# An antibody Fv against a Chitinophaga cold-shock protein

A tryptophan, set among other aromatic residues on a β-sheet, was the landmark of this site on a cold-shock protein from Chitinophaga. The binder was an antibody Fv. All structures here were predictions, and effects on binding were estimated from those modelled interfaces, not measured.

Target: MRHAAPVSERYNGTIKWFNIIKGYGFITRDVDGLDLFVHFSDFDGLAGLFTHEGQRVSFEAEMGPKGLQARNVRRL

Starting Fv: VH: EVQLVESGGGLVQPGGSLRLSCSASGFPFRFSTMHWVRQVPGKGLVWISFTLRLGILIAYADSVRGRFIISRDNAKNTLYLEMNNLRGEDTAVYYCARTFGDSEDWGQGTLVTVSS VL: DIQLTQSPDSLAVSLGERATINCKSSQSLLDEKINEQDLNWYQQRPGQPPRLLIHWASTRASGVPDRFSGSGFGTDFTLTITSLQAEDVAIYYCQQDKGIVFTFGQGTKLEIK

A model of the two together, with the target as the first chain:
């Protein structure tokens, strides 16, 4: 019998801005208005390659070296 | 293990053309930004060009714009630099480099000599 | 284009001592959207390709020893190497990626005295 993997809490938010050349930006989280850093490689699949300001997303949050960071980002 | 191997360097006359290749392995090539950077022997580094992930944007240094063409073949994991109308000041070691998030990798370089 | 000027052009430092390399930019490298400096430092050992040491002026790349540190703001930046070791003999370059066109400083050669 296998244990289920832990389910990380997911949040909704909006891409605040995204620098397509450098491949990063910020998400404003709905529940508290905090900004989380996001890199295109933290998106599921290809979504991060074409992300833009105003894109609605869901994600997991973790504390990184430079503050809150989004992981497993998916387009809504 | 990430590997970047440049090839195609050599001796060419002024006004001539040469095509460099960079063969990549050990990472998802199509999701990486790829760069060409050159270094005149005994001198500093000069950035030439990049092609963003998937090839969605390309940029060039002013000194090579209109003469050099960067391209990528994501199916073959290969980056190219077509160099046209070569000049003496283009003599350098040409490096291929990869960036992806915090990761950055460089090849060993290939020498291009432009001389009569 | 954004010009970067390093000083000194070369320096010799005794083993175990401290080396300081400066970089000045012709324009501010502050990215106001993320409040980070778009200034990187590279090491190039003899006969090797360049290696990223520092990005965002002060953040060490993976695998870089903590004796390497960066600081600075706007147009003035510093790379500091403490407890200098023999493997630190190299040419050091600052590089900016604020603009679409990337540029390097002219390089600083570090030798053991």
């Amino acid at each position: 019998m296998r244990h289920a993997a832990p389910v990380s809490e997911r949040y909704n938010g909006t891409i605040k801005w995204f620098n397509i050349i450098k491949g990063y930006g910020f998400i404003t989280r709905d529940v508290d208005g905090l900004d989380l850093f996001v890199h295109f490689s933290d998106f599921d699949g290809l979504a991060g390659l074409f992300t833009h300001e105003g894109q609605r997303v869901s994600f997991e949050a973790e504390m990184g070296p430079k503050g809150l960071q989004a992981r497993n980002v998916r387009r809504l | 293990e990430v590997q970047l191997v440049e090839s195609g360097g050599g001796l060419v006359q002024p006004g001539g053309s040469l095509r460099l290749s960079c063969s990549a392995s050990g990472f998802p090539f199509r999701f990486s930004t790829m760069h060409w950077v050159r270094q005149v022997p005994g001198k500093g580094l000069v950035w030439i060009s990049f092609t963003l992930r998937l090839g969605i944007l390309i940029a060039y240094a002013d000194s090579v714009r209109g003469r050099f063409i960067i391209s990528r073949d994501n199916a073959k994991n290969t980056l190219y630099l077509e160099m046209n109308n070569l000049r003496g000041e283009d003599t350098a070691v040409y490096y291929c480099a990869r960036t992806f998030g915090d990761s950055e990798d460089w090849g060993q370089g290939t020498l291009v000599t432009v001389s009569s | 284009d954004i010009q970067l000027t390093q000083s000194p052009d070369s320096l010799a430092v005794s083993l175990g001592e401290r080396a300081t390399i400066n970089c000045k930019s012709s324009q501010s490298l502050l990215d106001e959207k993320i409040n980070e400096q778009d200034l990187n430092w590279y090491q190039q050992r003899p006969g090797q390709p360049p290696r990223l040491l520092i990005h965002w002026a002060s953040t060490r790349a993976s695998g870089v020893p903590d004796r390497f540190s960066g600081s600075g703001f706007g147009t003035d930046f510093t790379l500091t190497i403490t407890s200098l070791q023999a493997e630190d003999v190299a040419i050091y370059y600052c590089q900016q990626d604020k603009g679409i066109v990337f540029t390097f400083g002219q390089g600083t050669k570090l030798e053991i005295k």

Numbering runs sequentially along each chain, and residues without a heavy-chain or light-chain label belong to the target. Each step altered the baseline, the best design up to that point.

## The tryptophan and the isoleucine loop

Step 1 combined heavy-chain Pro28Thr and Arg30Ile in CDR-H1 with light-chain Lys33Arg in CDR-L1. The calculation favored it, and it became the baseline. The starting Fv had no reliable placement, but now the light-chain arginine lay against the target's Trp17, a pairing that can offer cation–π attraction. The new isoleucine grazed Leu46 and the threonine made no lasting contact. No single change could be credited.

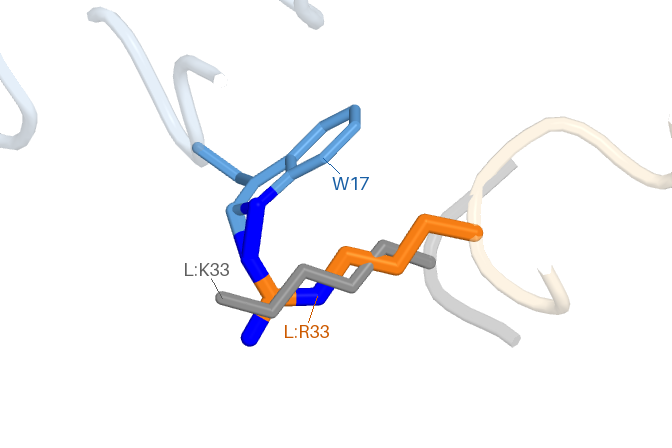
Light-chain Lys33Arg beside Trp17, with the old side chain gray, the new one orange and target residues blue. Only one of the repeated predictions is pictured each time, with dashes for its possible hydrogen bonds; only those that persist from model to model count as bonds in the text.

Step 2, heavy-chain Arg53Leu in CDR-H2 with light-chain Asp31Asn, came out far behind in the prediction, with no dependable pose. The arginine had hydrogen-bonded to the target's Ile20 backbone and rested on Phe40 and Leu49, while the aspartate only brushed Asn19 and Tyr24. A leucine side chain cannot donate that bond, a plausible cause.

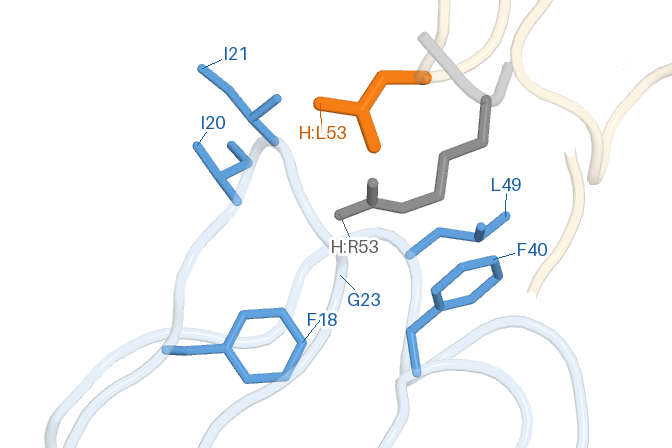
Heavy-chain Arg53Leu laid onto the earlier pose, near Ile20, Phe40 and Leu49.

Step 3 introduced heavy-chain Arg53Tyr, Ile56Leu and Ser103Asp with light-chain Lys98His. Predicted binding was about the same, so the baseline stayed. Tyrosine kept the Ile20 backbone bond and packed against Ile20, Gly23 and Phe40, but contacts with Leu49 and Phe50 were lost. The leucine touched Ile20 as isoleucine had, and the two CDR3 changes lay off the interface.

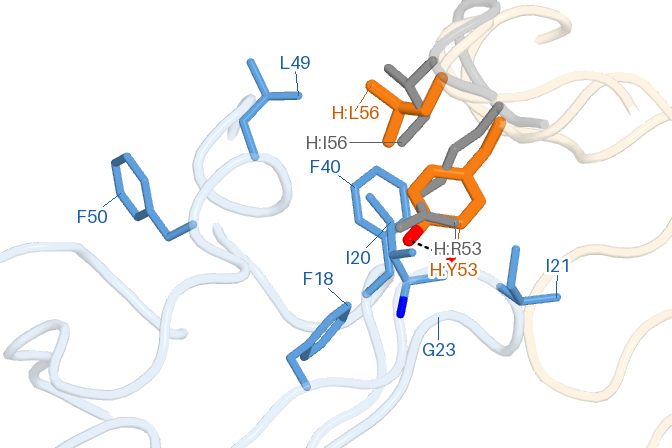
Heavy-chain Arg53Tyr and Ile56Leu around Ile20, Gly23 and Phe40.

Step 4 made heavy-chain Leu52Gly, Phe100Leu and Gly101Tyr with light-chain Asp31Ser, giving a much poorer predicted binder that could not be placed reliably. The original CDR-H2 leucine had covered Ile21, and the CDR-H3 phenylalanine Phe40 and Ser41. Shrinking both probably cost nonpolar contact, though a bulky tyrosine near His39 may also have hurt.

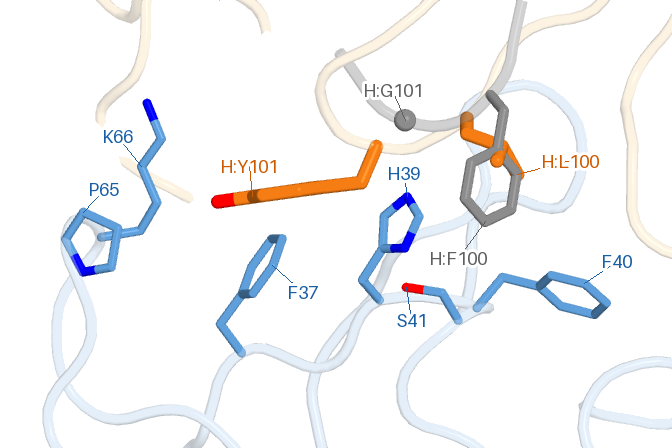
Heavy-chain Gly101Tyr and Phe100Leu near His39, Phe40 and Ser41.

Step 5, heavy-chain Leu57Arg with light-chain Ile34Val, was strongly disfavored by the calculation and left the pose uncertain. The CDR-H2 leucine had touched Ile21, and the CDR-L1 isoleucine had spanned Trp17, Tyr24 and Phe26. Either a charge beside nonpolar Ile21 or reduced cover of the rings could have been responsible.

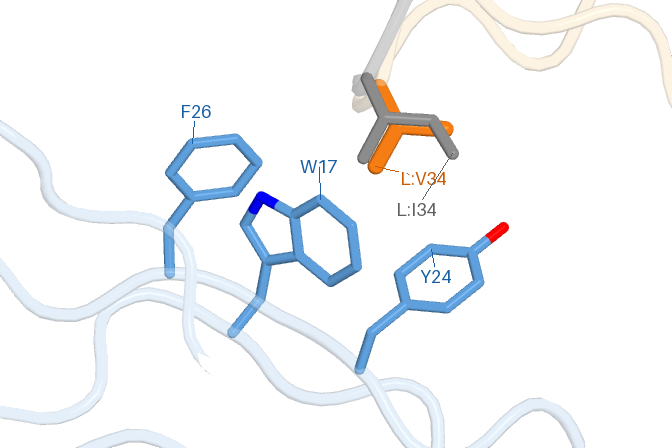
Light-chain Ile34Val beside Trp17, Tyr24 and Phe26.

## Around His39 and Phe40

Step 6 paired heavy-chain Gly101Lys with light-chain Val101Pro and was expected to enhance affinity, so both were carried forward. Where glycine had only skimmed the target's His39, lysine packed against it, although heavy-chain Leu57 let go of Ile21. The added contact may explain the gain, but the proline, which stayed off the target, could have shaped CDR-L3.

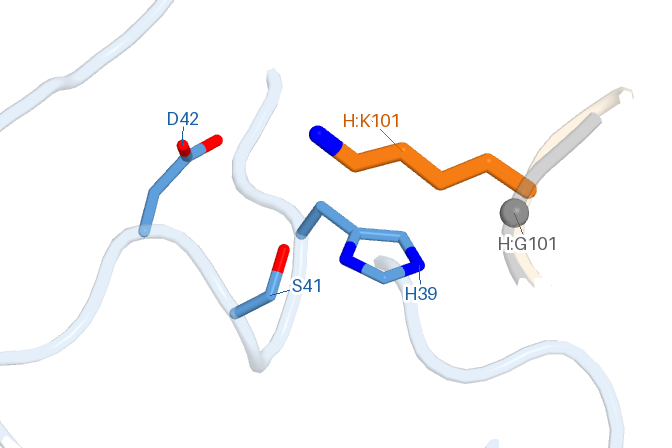
Heavy-chain Gly101Lys near His39, Ser41 and Asp42.

Step 7, heavy-chain Arg53Tyr and Phe100Leu, came out behind in the prediction. Tyrosine again held the Ile20 backbone, but leucine reached only Phe40, whereas phenylalanine had also covered His39 and Ser41. Contacts with Leu49 and Phe50 disappeared too, and a new salt bridge from heavy-chain Lys101 to Asp42 did not compensate. The missing ring was the likelier cause.

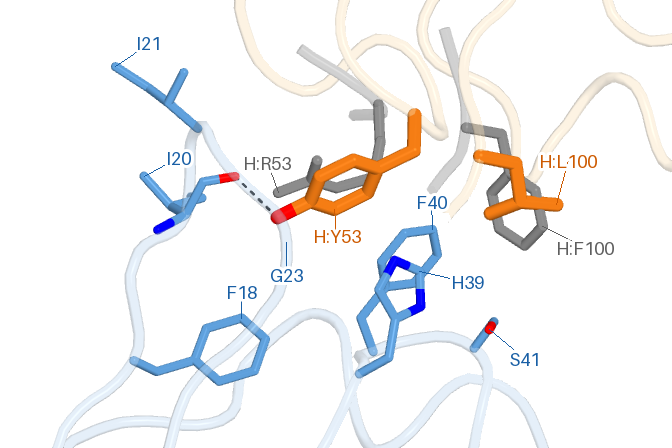
Heavy-chain Arg53Tyr and Phe100Leu with Ile20, His39, Phe40 and Ser41.

## The aromatic sheet and the leucine edge

Step 8 combined heavy-chain Phe50Tyr with light-chain Arg33Glu, Trp56Tyr and Thr59Val. It was expected to reduce affinity sharply, and no convincing pose emerged. The phenylalanine had contacted Ile21, the arginine Trp17, and the CDR-L2 tryptophan Tyr24 and Lys66. Glutamate suits an aromatic face poorly, but with three contacts disturbed the cause was unclear.

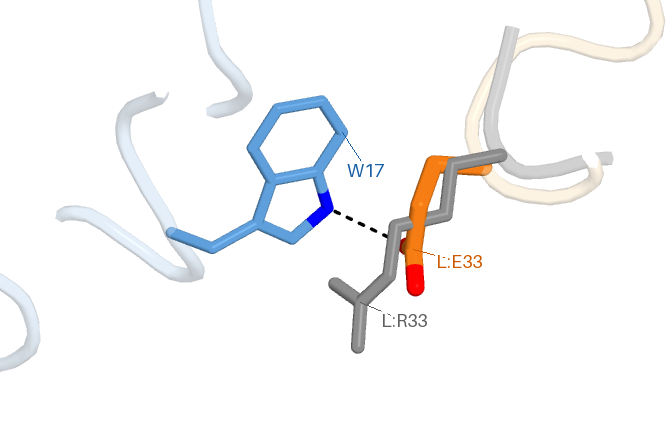
Light-chain Arg33Glu beside Trp17.

Step 9, heavy-chain Ile30Arg and Arg53Tyr, came out level in the prediction and was not kept. The isoleucine had by now settled on Leu49, while its replacement made no steady contact, and neighboring binder residues lost Leu46, Leu49 and Phe50. Tyrosine's packing on Ile20 and Gly23 may have offset this.

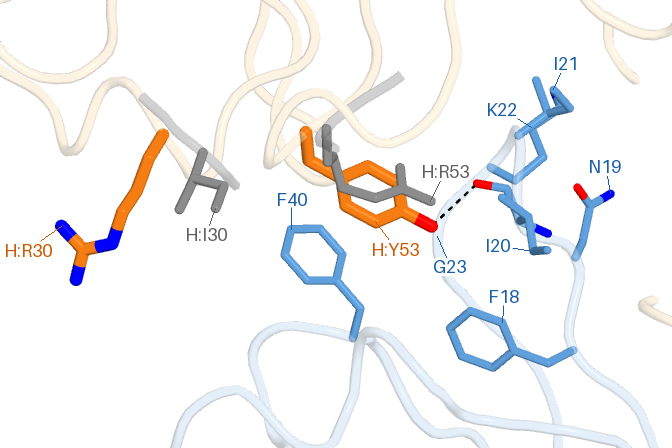
Heavy-chain Arg53Tyr and Ile30Arg, with Ile20, Gly23 and Phe40 drawn.

Step 10 made heavy-chain Phe31Leu, Arg53Tyr and Leu54Gly with light-chain Ile34Val. This better predicted binder became the baseline. Tyrosine kept the backbone bond and now reached Leu49 as well as Ile20, Gly23 and Phe40, perhaps because its smaller neighbors made room. The new leucine retained only Phe40, the glycine scarcely met Leu49, and the valine held Trp17 and Tyr24 without Phe26. Valine's acceptance here cast suspicion on heavy-chain Leu57Arg in step 5.

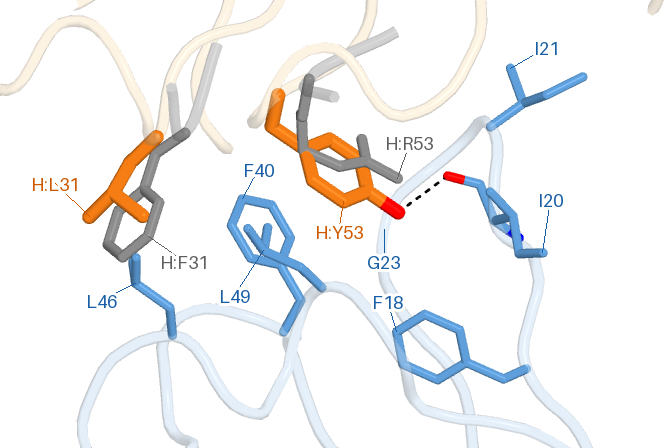
Heavy-chain Arg53Tyr and Phe31Leu among Ile20, Phe40, Leu46 and Leu49.

Step 11, light-chain Arg33Lys and Gln37Asn, left expected affinity essentially unchanged and was not adopted. Lysine lay on Trp17 as arginine had, suggesting that either long cation served, and the other position stayed clear of the target. The salt bridge from heavy-chain Lys101 to Asp42 reappeared without evident benefit.

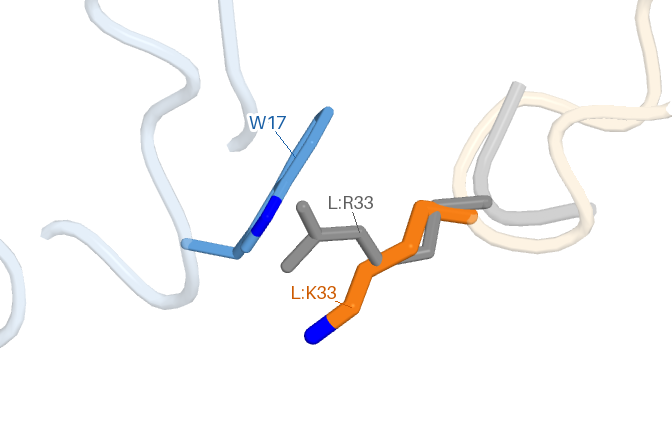
Light-chain Arg33Lys against Trp17.

## The heavy-chain loops and their neighbors

Step 12 brought heavy-chain Thr99Ser and Phe100Leu with light-chain Gln37Asp, and the calculation disfavored it. Only the middle change involved a contacting residue, and leucine again gave up His39 and Ser41. Heavy-chain Leu31 gained Leu46 and Leu49, while heavy-chain Leu52 lost Ile20. The echo of step 7 strengthened the case for phenylalanine.

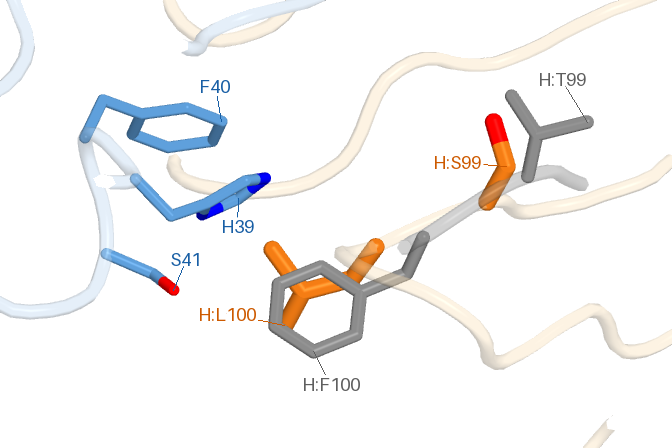
Heavy-chain Phe100Leu and Thr99Ser near His39, Phe40 and Ser41.

Step 13, heavy-chain Tyr53Pro, Ile56Trp and Lys101Ile, fell far behind in the prediction and had no trustworthy pose. Proline could not supply tyrosine's hydrogen bond or broad packing and may have distorted CDR-H2. Tryptophan might also have crowded Ile20, and the lysine on His39 was gone.

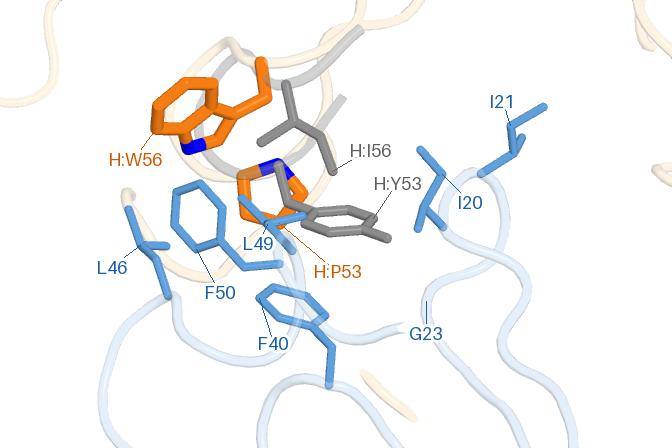
Heavy-chain Tyr53Pro and Ile56Trp near Ile20, Phe40 and Leu49.

Step 14 combined heavy-chain Tyr53His, Gly54Ser and Phe100Gly with light-chain Val34Thr. Affinity was expected to drop steeply, and the Fv found no settled position. Both large rings on Phe40 had been shrunk or removed, and a hydroxyl had been added at the contact with Trp17 and Tyr24. Lost nonpolar packing was a reasonable explanation.

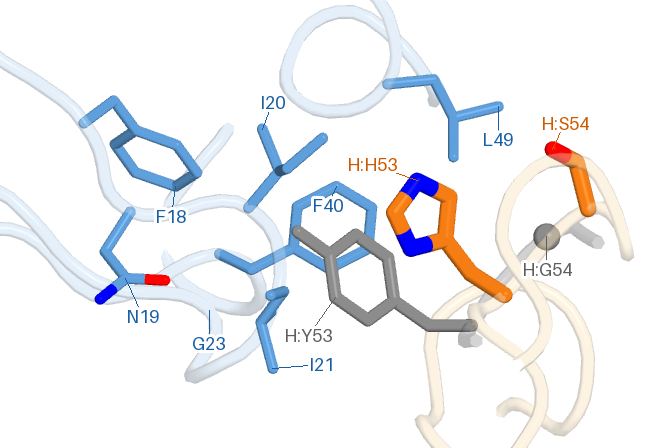
Heavy-chain Tyr53His and Gly54Ser near Ile20, Gly23 and Phe40.

Step 15 made heavy-chain Leu52Arg and Gly54Gln with light-chain Arg33Leu and Val34Gly, a far poorer predicted binder. Arginine exchanged leucine's packing on Ile20 and Ile21 for backbone bonds to Ile21 and Lys22 and contact with Gly23 and Phe40. Glutamine reached Leu46 and the light-chain leucine still touched Trp17, but glycine abandoned Trp17 and Tyr24. The new polar contacts apparently could not replace the lost packing.

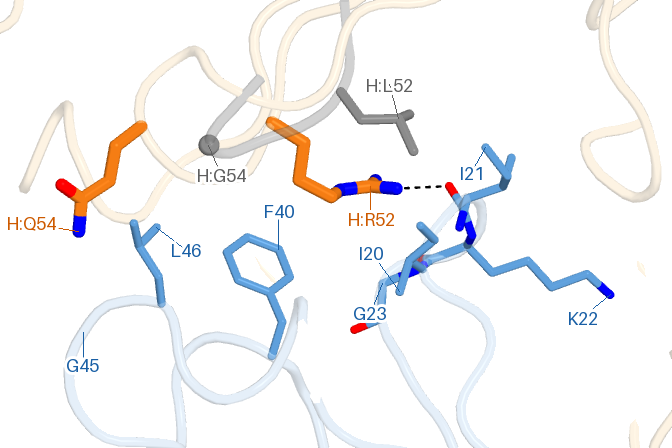
Heavy-chain Leu52Arg and Gly54Gln near Ile21, Lys22, Phe40 and Leu46.

Step 16, heavy-chain Ile56His and Lys101Gln with light-chain Phe102Ile, was heavily disfavored by the calculation. Histidine kept Ile20 and bonded to the Leu49 backbone, while glutamine kept His39 and bonded to Ser41. However, heavy-chain Phe100 lost His39, and both heavy-chain Phe50 and the altered CDR-L3 residue left Ile21. These shifts did not clearly explain so large a fall.

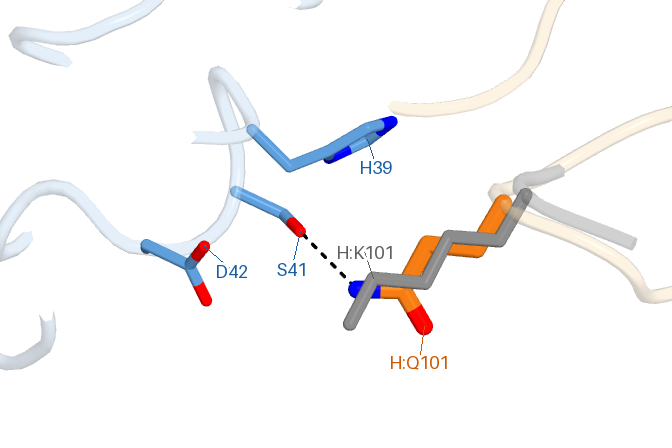
Heavy-chain Lys101Gln near His39, Ser41 and Asp42.

## Across the sheet

Step 17 combined heavy-chain Lys101Phe with light-chain Val34Ile and Pro101Thr, and came out far behind in the prediction. Phenylalanine added Phe37 to the His39 contact and isoleucine regained Phe26, though heavy-chain Leu52 lost Ile20. The threonine, like the proline, stayed off the target. Contacts did not explain the result, but both changes from step 6 had been replaced.

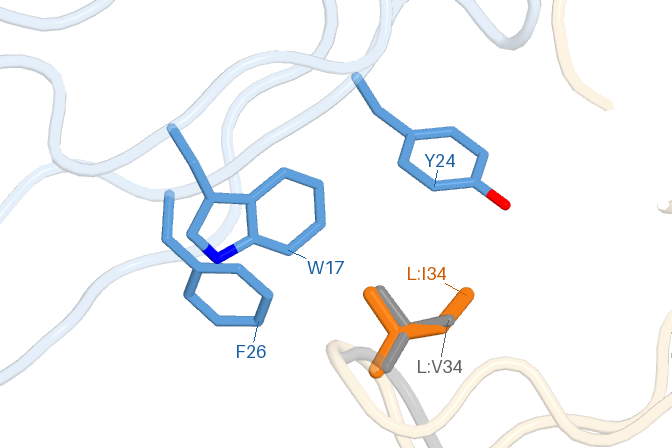
Light-chain Val34Ile beside Trp17, Tyr24 and Phe26.

Step 18, heavy-chain Tyr53Glu and Phe100Tyr with light-chain Val34Leu, was expected to reduce affinity greatly. Glutamate kept Phe40 and Leu49 but lost the Ile20 backbone bond, which a carboxylate cannot donate. The new tyrosine bonded to Ser41 but left His39, and leucine traded Trp17 for Asn19. New contacts from light-chain Glu36 to Lys22 and Tyr24 evidently did not make up the difference.

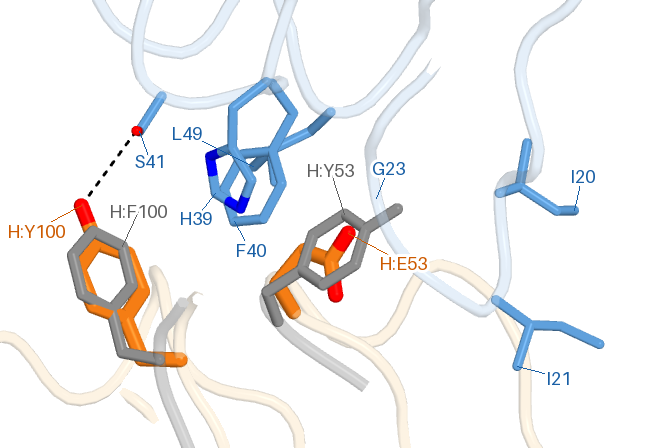
Heavy-chain Tyr53Glu and Phe100Tyr with Ile20, His39, Phe40 and Ser41.

## What the target wants

The design from step 10, carrying the changes of steps 1 and 6, was the best overall. It was a far better predicted binder than the start, with a moderately confident interface.

Final Fv: VH: EVQLVESGGGLVQPGGSLRLSCSASGFTFILSTMHWVRQVPGKGLVWISFTLYGGILIAYADSVRGRFIISRDNAKNTLYLEMNNLRGEDTAVYYCARTFKDSEDWGQGTLVTVSS VL: DIQLTQSPDSLAVSLGERATINCKSSQSLLDERVNEQDLNWYQQRPGQPPRLLIHWASTRASGVPDRFSGSGFGTDFTLTITSLQAEDVAIYYCQQDKGIPFTFGQGTKLEIK

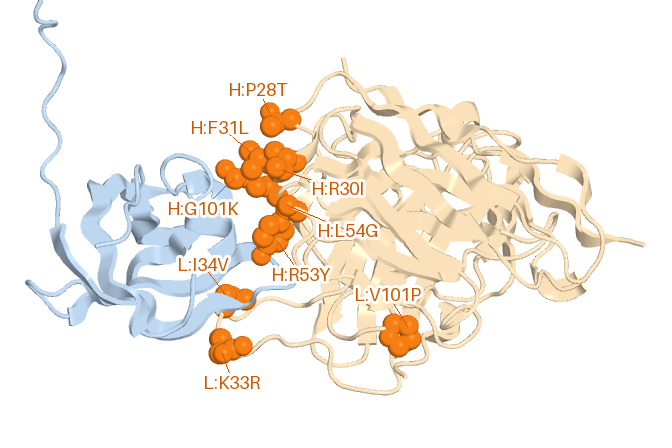
The final complex, with the target pale blue, the binder pale orange and side chains that differ from the start as orange spheres.

The predictions favored a long hydrogen-bond donor at heavy-chain 53 to reach the target's Ile20 backbone and cover Phe40, preferably tyrosine with smaller neighbors at heavy-chain 31 and 54. They favored phenylalanine at heavy-chain 100 across His39, Phe40 and Ser41, with lysine beside it. Nonpolar residues at heavy-chain 50, 52 and 56 and light-chain 100 enclosed Ile20 and Ile21.

On the sheet, the preferred designs had arginine or lysine at light-chain 33 against Trp17, valine or isoleucine at light-chain 34, and light-chain Trp56 on Tyr24. Light-chain Asp38 and Asp97 formed salt bridges with Lys22, and light-chain Glu36 with Lys66, although these were never varied.

Since changes always came in groups, each preference remained an inference. The calculations argued against removing the donor at heavy-chain 53, shrinking heavy-chain Phe100, putting arginine beside Ile21, or trading nonpolar packing for extra hydrogen bonds.